# Fitting a minibinder to SdhE

A tyrosine sat on a helix of our target, flanked by arginines, offering a binder an aromatic ring amid positive charge. That target was the FAD assembly factor SdhE, and we began with a 90-residue minibinder.

Here was the target: MPESILSASSLDTRRRRIAYRAWHRGIREMDLILGQYVDTHIISLGDGELDALEYIMSFEDRDLLTWFTGEVKTPDDVDTPIFKAILKHRETMDFV

And here was the starting binder: QSPLLRIIASIIRRIVREAKRRGEYRDLDDLVEDVAIELIFAVLGRNLEAVEEEARRRGKRPSFGDFFEEQEEALQELMERLRRRLEAEQ

Here is the predicted structure of the unmutated complex.
Amino acid sequence: MPESILSASSLDTRRRRIAYRAWHRGIREMDLILGQYVDTHIISLGDGELDALEYIMSFEDRDLLTWFTGEVKTPDDVDTPIFKAILKHRETMDFV
Amino acid sequence: QSPLLRIIASIIRRIVREAKRRGEYRDLDDLVEDVAIELIFAVLGRNLEAVEEEARRRGKRPSFGDFFEEQEEALQELMERLRRRLEAEQ
């Protein structure tokens, strides 16, 4: 599986902004959850997936974290395929 | 002024014009951020490749986080300078 996500020539403005925003949250754990997902997947996401990702990223970190941890039920309009993919990616994260 | 500064100013002007044409911003802060991010990737993108290469050499996963952290001071300075320039042009 290719590990290279940093080929600058392949990123458009939208993906660059998403990468920046994913790594500039207000809570370190959210940086890691969103940022590592984006590091791995941003190149391969289509426009519809980017729409969904941007929507999820529009929520406050406190809310997102309670949904990712399962402390609060994820709203139906947030509990989308990309949210589930991020959650699955979190399950594989190395928190060291 | 410096030839490098004139080149950078030309790049910024081009990026701002394109962003305005596309309607991709809501206010000045969004525009400044978009331009600064675009400029960092356009001018310092070779640094991103270097970050990736260094991570691979050390057996680590490459990360946008490492790239942005390395460029953080430059990015903040750029955003502040750009904000002042765009405000002065209003």
């Amino acid at each position: 599986m290719p590990e290279s996500i940093l080929s600058a020539s392949s990123l458009d403005t939208r993906r660059r902004r998403i990468a920046y925003r994913a790594w500039h949250r207000g809570i370190r754990e959210m940086d890691l959850i969103l940022g590592q997902y984006v590091d791995t997947h941003i190149i391969s996401l289509g426009d519809g997936e980017l729409d969904a990702l941007e929507y999820i990223m529009s929520f406050e970190d406190r809310d997102l974290l309670t949904w990712f941890t399962g402390e609060v039920k994820t709203p139906d309009d947030v509990d989308t395929p990309i949210f589930k993919a991020i959650l699955k990616h979190r399950e594989t994260m190395d928190f060291v | 002024q410096s030839p490098l500064l004139r080149i950078i100013a030309s790049i910024i002007r081009r990026i701002v014009r394109e962003a305005k044409r596309r309607g991709e911003y809501r206010d000045l802060d969004d525009l400044v951020e978009d331009v600064a991010i675009e400029l960092i990737f356009a001018v310092l993108g070779r640094n991103l490749e270097a970050v990736e290469e260094e991570a691979r050499r050390r057996g680590k996963r490459p990360s946008f986080g490492d790239f942005f952290e390395e460029q953080e001071e430059a990015l903040q300075e750029l955003m502040e300078r750009l904000r002042r320039r765009l405000e002065a042009e209003q």

Every structure and binding outcome I describe was predicted by computer, not measured.

On the binder's second helix, Glu33, Asp34 and Glu38 paired with target Arg21, Arg17 and Arg16, while Ile37 lay against that tyrosine, Tyr20. The binder's third helix contributed Phe64, Phe68 and Leu75. Each round mutated the parent, the best design so far, and only improvements were carried forward.

## Glu24→Asn and Phe64→His

Compared with the parent, Glu24→Asn with Phe64→His produced looser predicted binding. Binder Glu24, in a loop, had no steady partner, but Phe64 had nestled among target Leu6, Leu11, Ala19, Asp39 and Ile42. No reliable pose emerged; I suspect polar histidine suited that mostly greasy patch poorly.

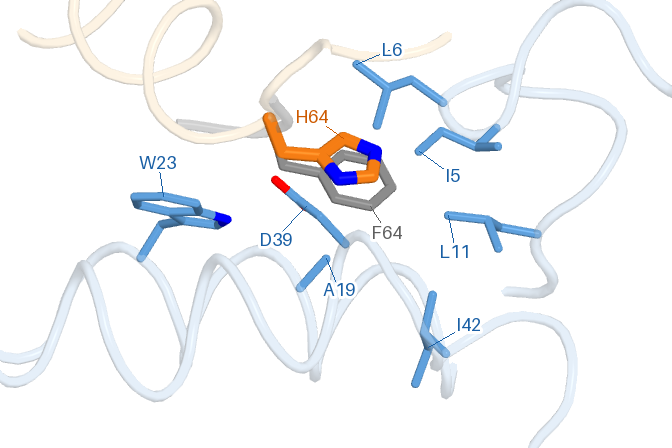
Phe64→His, with the old side chain gray, the new one orange, and target residues including Leu11, Ala19 and Asp39 blue. In every panel, a dashed line is a polar contact in that particular model; the description keeps to bonds found in a majority of the models.

## Asp34→Glu and Pro62→Phe

Swapped into the parent, Asp34→Glu and Pro62→Phe left predicted binding about the same. The longer acid kept the salt bridge to target Arg17. In the loop, phenylalanine touched target Ile5 as well as Leu6, with no evident net benefit.

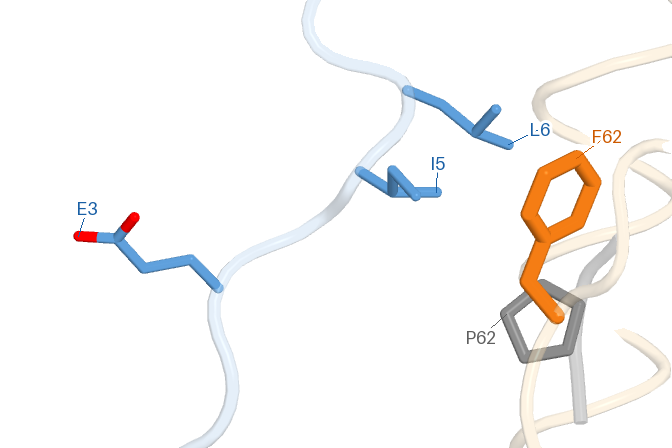
Pro62→Phe beside target Glu3, Ile5 and Leu6.

## Phe64→Tyr and Phe68→Trp

I'd call Phe64→Tyr with Phe68→Trp a heavy loser for predicted binding. Binder Phe68 had rested against target Ala19, Tyr20, Trp23 and His24. Both rings grew and gained a polar group, perhaps spoiling a snug fit, but the complex was too uncertain to tell.

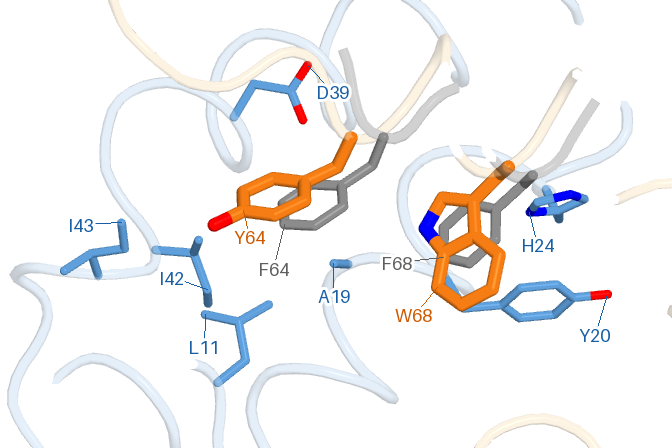
Phe64→Tyr and Phe68→Trp near target Ala19, Tyr20, His24 and Asp39.

## Val51→Ile and Arg61→Pro

Val51→Ile with Arg61→Pro produced far tighter predicted binding, and this became the parent. Binder position 51 made no steady contact either way. Loop position 61 traded a hydrogen bond to target Thr40 for packing against Glu3, while binder Phe41 and Leu44 picked up target Ala8 and Ile5. Proline may have stiffened the loop, though neither mutation was tested alone.

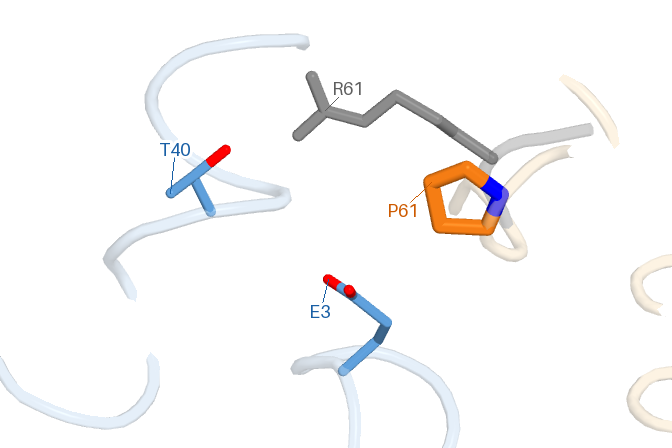
Arg61→Pro with target Glu3 and Thr40.

## Arg26→Lys and Asp34→Met

Introducing Arg26→Lys and Asp34→Met impaired modelled binding. Lysine removed a close approach between the binder loop's positive charge and target Arg17, but methionine reduced a salt bridge with that arginine to mere packing. New bridges from binder Asp30 and Glu33 apparently could not compensate.

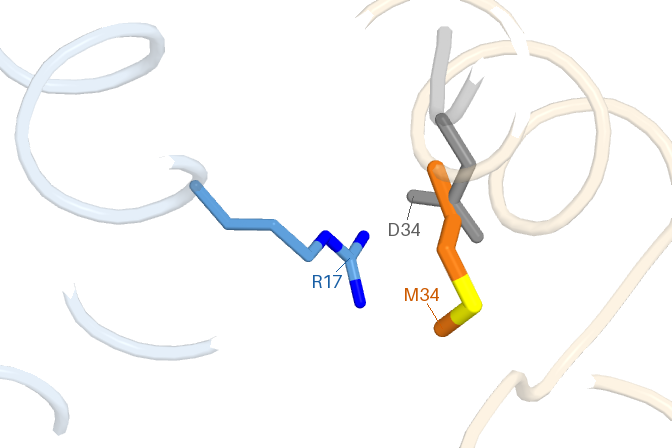
Asp34→Met beside target Arg17.

## Phe64→Val and Gly65→Ile

Phe64→Val with Gly65→Ile was a big loser for predicted binding. No dependable pose remained. Valine probably could not fill the ring's space by target Ala19, and isoleucine added bulk where glycine had just grazed target Trp23 and Asp39.

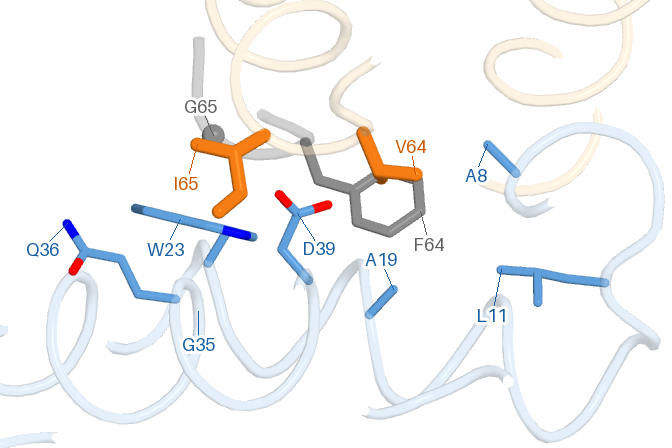
Phe64→Val and Gly65→Ile near target Ala19, Trp23 and Asp39.

## Ile37→Asp and Phe68→Tyr

Against the parent, Ile37→Asp with Phe68→Tyr gave far looser computed binding. Binder Ile37 had covered target Arg16, Arg17 and Tyr20, and binder Phe68 also leaned on that tyrosine. The variant could not be placed reliably; burying polar groups there was plausibly costly, even beside arginines.

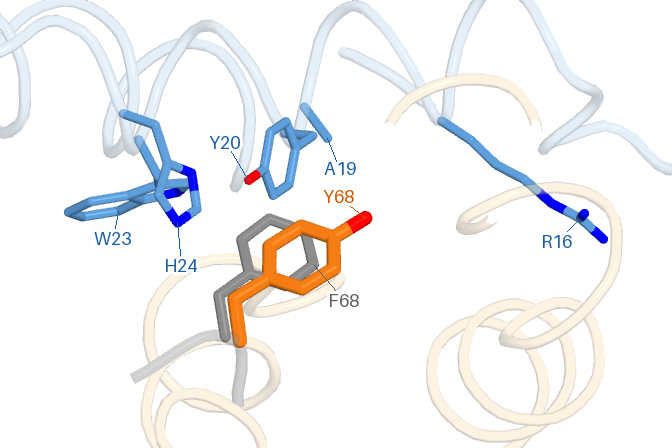
Phe68→Tyr among target Tyr20, Trp23 and His24.

## Arg26→Lys and Pro62→Phe

Put into the parent, Arg26→Lys and Pro62→Phe weakened predicted binding. Lysine again stayed clear of target Arg17. Proline had touched target Glu3, Ile5 and Leu6, whereas phenylalanine met only Ala8. That ring had been tolerated earlier, so its effect may have depended on the newly installed Pro61, or the lysine was responsible.

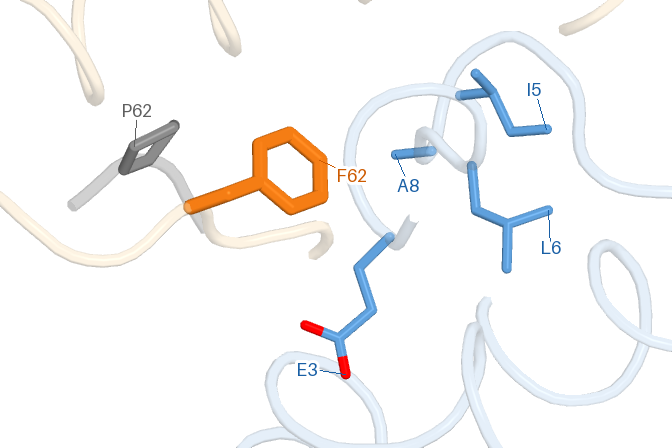
Pro62→Phe with target Glu3, Ile5, Leu6 and Ala8.

## Arg26→Asp and Ile40→Arg

I'd rate Arg26→Asp with Ile40→Arg a major loser for expected binding. The like-charge pairing with target Arg17 vanished, and the new arginine lay against target Tyr20, which isoleucine had only brushed. Contacts with target Ser4 and Leu6 slipped, but that hardly explained so large a drop.

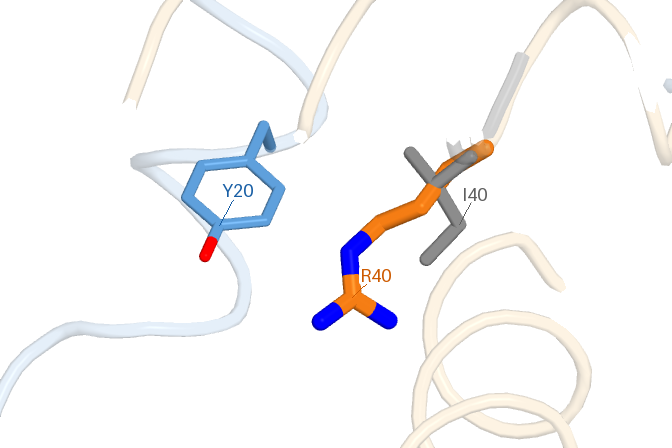
Ile40→Arg beside target Tyr20.

## Glu33→Asp and Asp34→Lys

Glu33→Asp with Asp34→Lys produced much looser predicted binding than the parent. The shorter acid still bridged to target Arg21 but stopped packing against it and Tyr20. Lysine turned a salt bridge with target Arg17 into a meeting of positive charges, presumably a repulsive one.

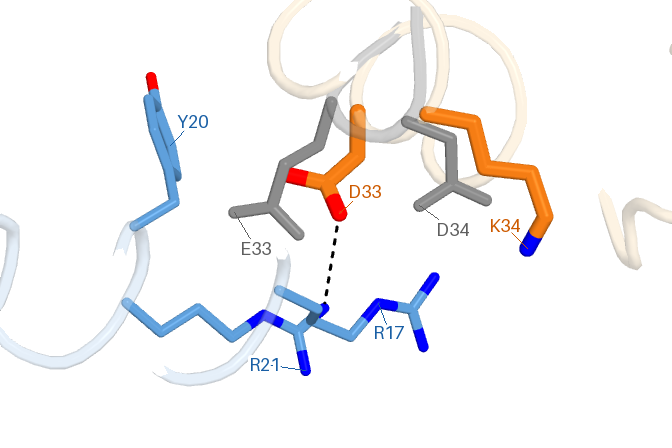
Glu33→Asp and Asp34→Lys facing target Arg17, Tyr20 and Arg21.

## Leu39→Phe and Gly45→Ile

Swapping in Leu39→Phe and Gly45→Ile boosted predicted binding, and both were kept. On the second helix, position 39 had no lasting target contact before or after. Isoleucine reached target Ala8 and Ser9, where glycine had offered nothing, making added packing the likelier explanation.

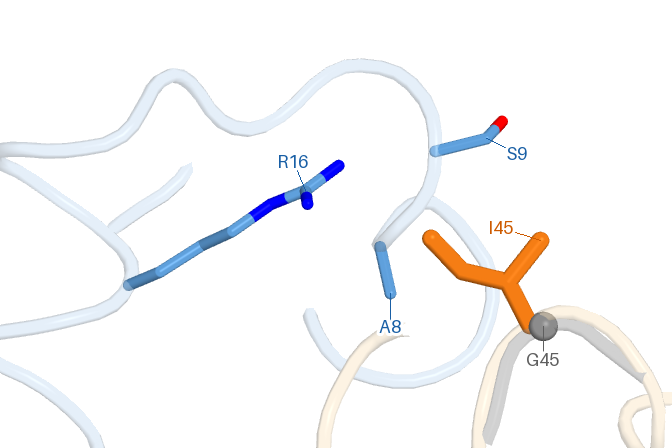
Gly45→Ile near target Ala8, Ser9 and Arg16.

## Ile37→Phe and Phe67→Leu

I'd call Ile37→Phe with Phe67→Leu a severe loser for modelled binding. Binder Phe67 had only skimmed target Ile5, while Ile37 sat squarely against target Arg16, Arg17 and Tyr20. Without a trustworthy pose, I can only suggest that a ring was too bulky there.

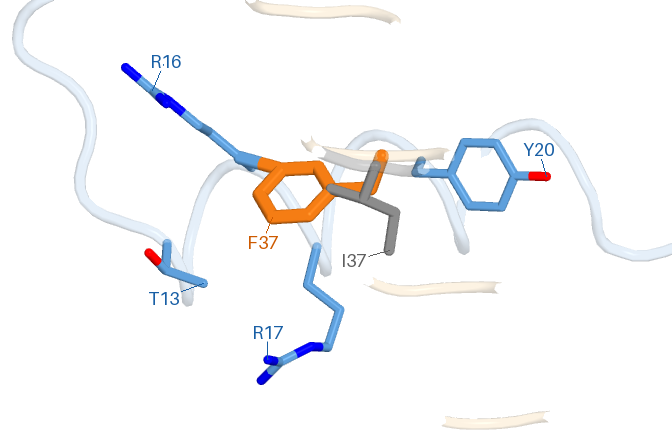
Ile37→Phe among target Thr13, Arg16, Arg17 and Tyr20.

## Lys20→Arg and Asp66→Gly

Lys20→Arg with Asp66→Gly gave predicted binding roughly equivalent to the parent's. These positions, on the binder's first and third helices, held no steady target contact in either form, and the parent stayed.

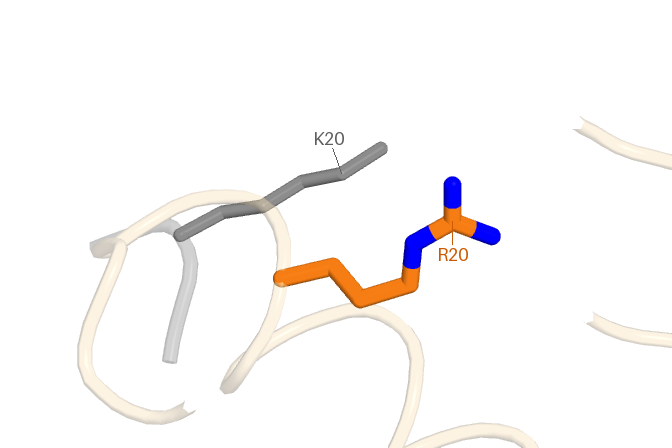
Lys20→Arg, with the old binder laid onto the new pose and no target residue close enough to draw.

## Ala42→Glu and Met79→Lys

Adding Ala42→Glu and Met79→Lys strengthened predicted binding, giving a new parent. On the third helix, methionine had scarcely reached target Tyr20; lysine hydrogen-bonded to it. The new glutamate found no steady partner, but binder Glu38 regained its hydrogen bond to target Thr13 and salt bridge to Arg16. Either mutation could have helped.

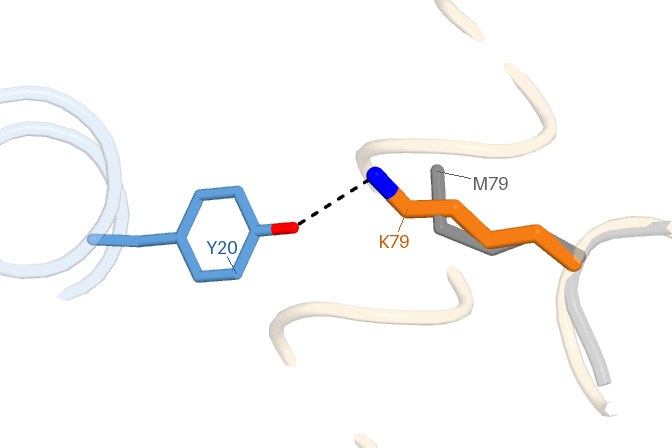
Met79→Lys beside target Tyr20.

## Phe64→Met and Gly65→Thr

Phe64→Met with Gly65→Thr lost badly on predicted binding. In this parent, Phe64 touched target Ser4, Ile5, Leu11, Ala19 and Asp39, with a backbone hydrogen bond to that aspartate. Both new side chains settled on target Trp23 instead, suggesting that flexible methionine could not hold the ring's place.

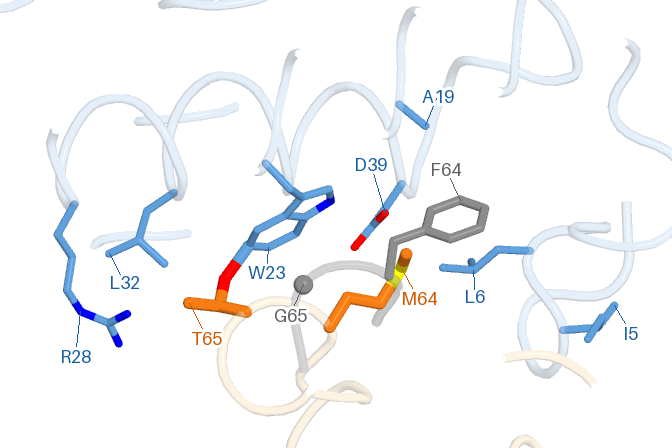
Phe64→Met and Gly65→Thr near target Ala19, Trp23 and Asp39.

## Phe64→Trp and Gly65→Tyr

Relative to the parent, Phe64→Trp with Gly65→Tyr produced far weaker computed binding. Tryptophan still touched target Leu11 and Asp39 but lost Ala19 and the backbone hydrogen bond. Tyrosine gained target Trp23 and Leu32 and hydrogen-bonded to Arg28. Those additions seemingly came at the price of the original fit.

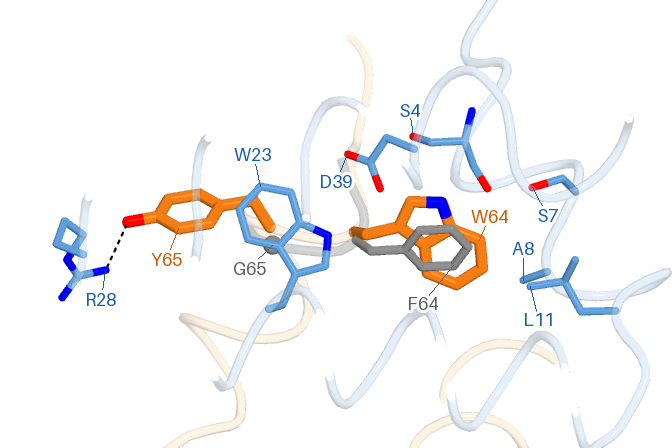
Phe64→Trp and Gly65→Tyr with target Leu11, Trp23, Arg28 and Asp39.

## Glu38→Asp and Gly65→Met

Swapped into the parent, Glu38→Asp and Gly65→Met sharply impaired predicted binding. Aspartate, one carbon shorter, lost the links to target Thr13 and Arg16. Methionine pressed against target Trp23, and binder Ser63 lost its hydrogen bond to target Asp39, perhaps displaced by the extra bulk.

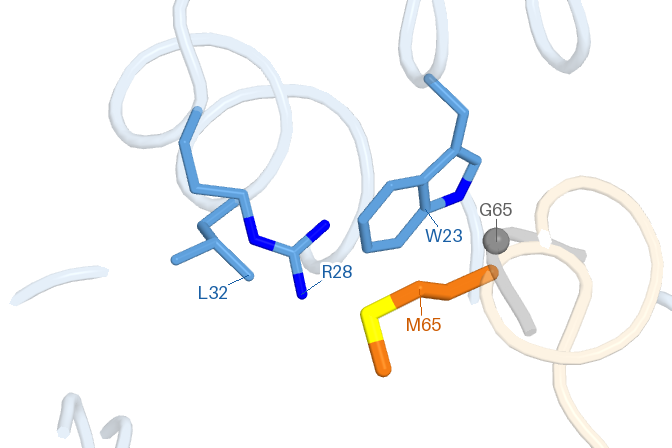
Gly65→Met near target Trp23, Arg28 and Leu32.

## Asp34→Trp and Phe64→Gln

I'd judge Asp34→Trp with Phe64→Gln a loser by a wide margin for predicted binding. Tryptophan gave up the salt bridge to target Arg17 for a glancing touch. Glutamine hydrogen-bonded to target Asp39 but abandoned Ile5, Leu11 and Ala19, so both charge pairing and hydrophobic burial probably suffered.

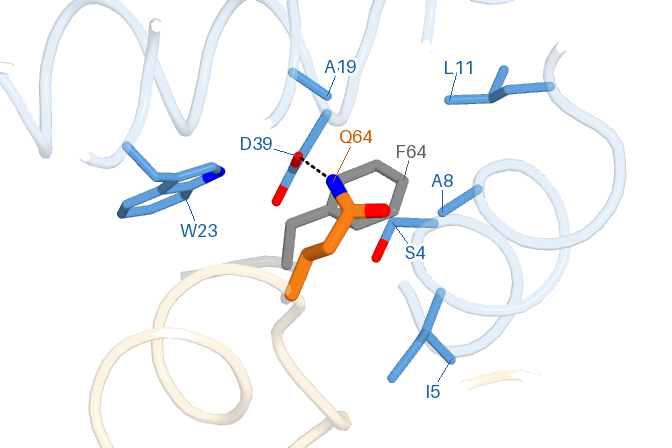
Phe64→Gln among target Ala8, Leu11, Ala19 and Asp39.

## Glu38→Gln and Ser63→Leu

Glu38→Gln with Ser63→Leu produced far looser predicted binding. Glutamine lacked the charge that had paired with target Arg16, and leucine lacked the hydroxyl suited to hydrogen bonding with target Asp39. Either might have mattered, but the pose was too uncertain to say.

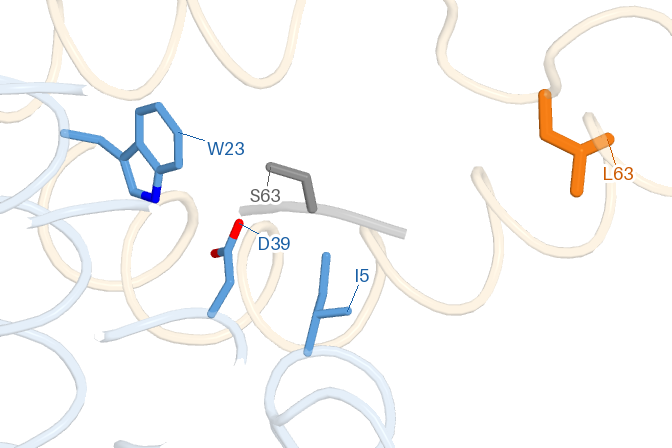
Ser63→Leu, with the variant laid onto the earlier design's pose, near target Ile5, Trp23 and Asp39.

## What the target wanted

The best design carried Leu39→Phe, Ala42→Glu, Gly45→Ile, Val51→Ile, Arg61→Pro and Met79→Lys. It was predicted to bind far better than the start, with a confidently modelled interface.

Here was its sequence: QSPLLRIIASIIRRIVREAKRRGEYRDLDDLVEDVAIEFIFEVLIRNLEAIEEEARRRGKPPSFGDFFEEQEEALQELKERLRRRLEAEQ

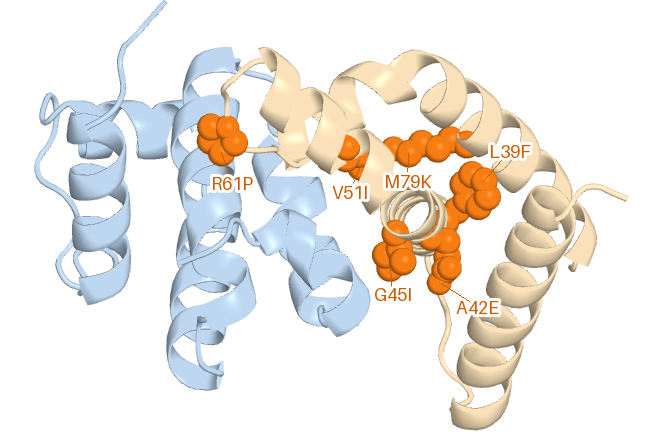
The whole final complex, with the target pale blue, the binder pale orange, and side chains that differ from the start as orange spheres.

Because mutations came in pairs, these lessons are inferences. The predictions favored acids facing the target's arginines: glutamate at binder positions 33 and 38, and either acid at 34. Around target Tyr20, they favored binder Ile37, Phe68 and Leu75 for packing and Lys79 for a hydrogen bond. Near the target's amino terminus, they favored binder Ile45 and prolines at 61 and 62, followed by Ser63, Phe64 and tiny Gly65 beside target Asp39.

They disfavored shortening the two glutamates, removing or reversing acidic charges, putting a charge or ring at binder position 37, and enlarging position 65. Most consistently, they favored keeping Phe64: every variant that replaced it, whether smaller, larger or more polar, fared worse.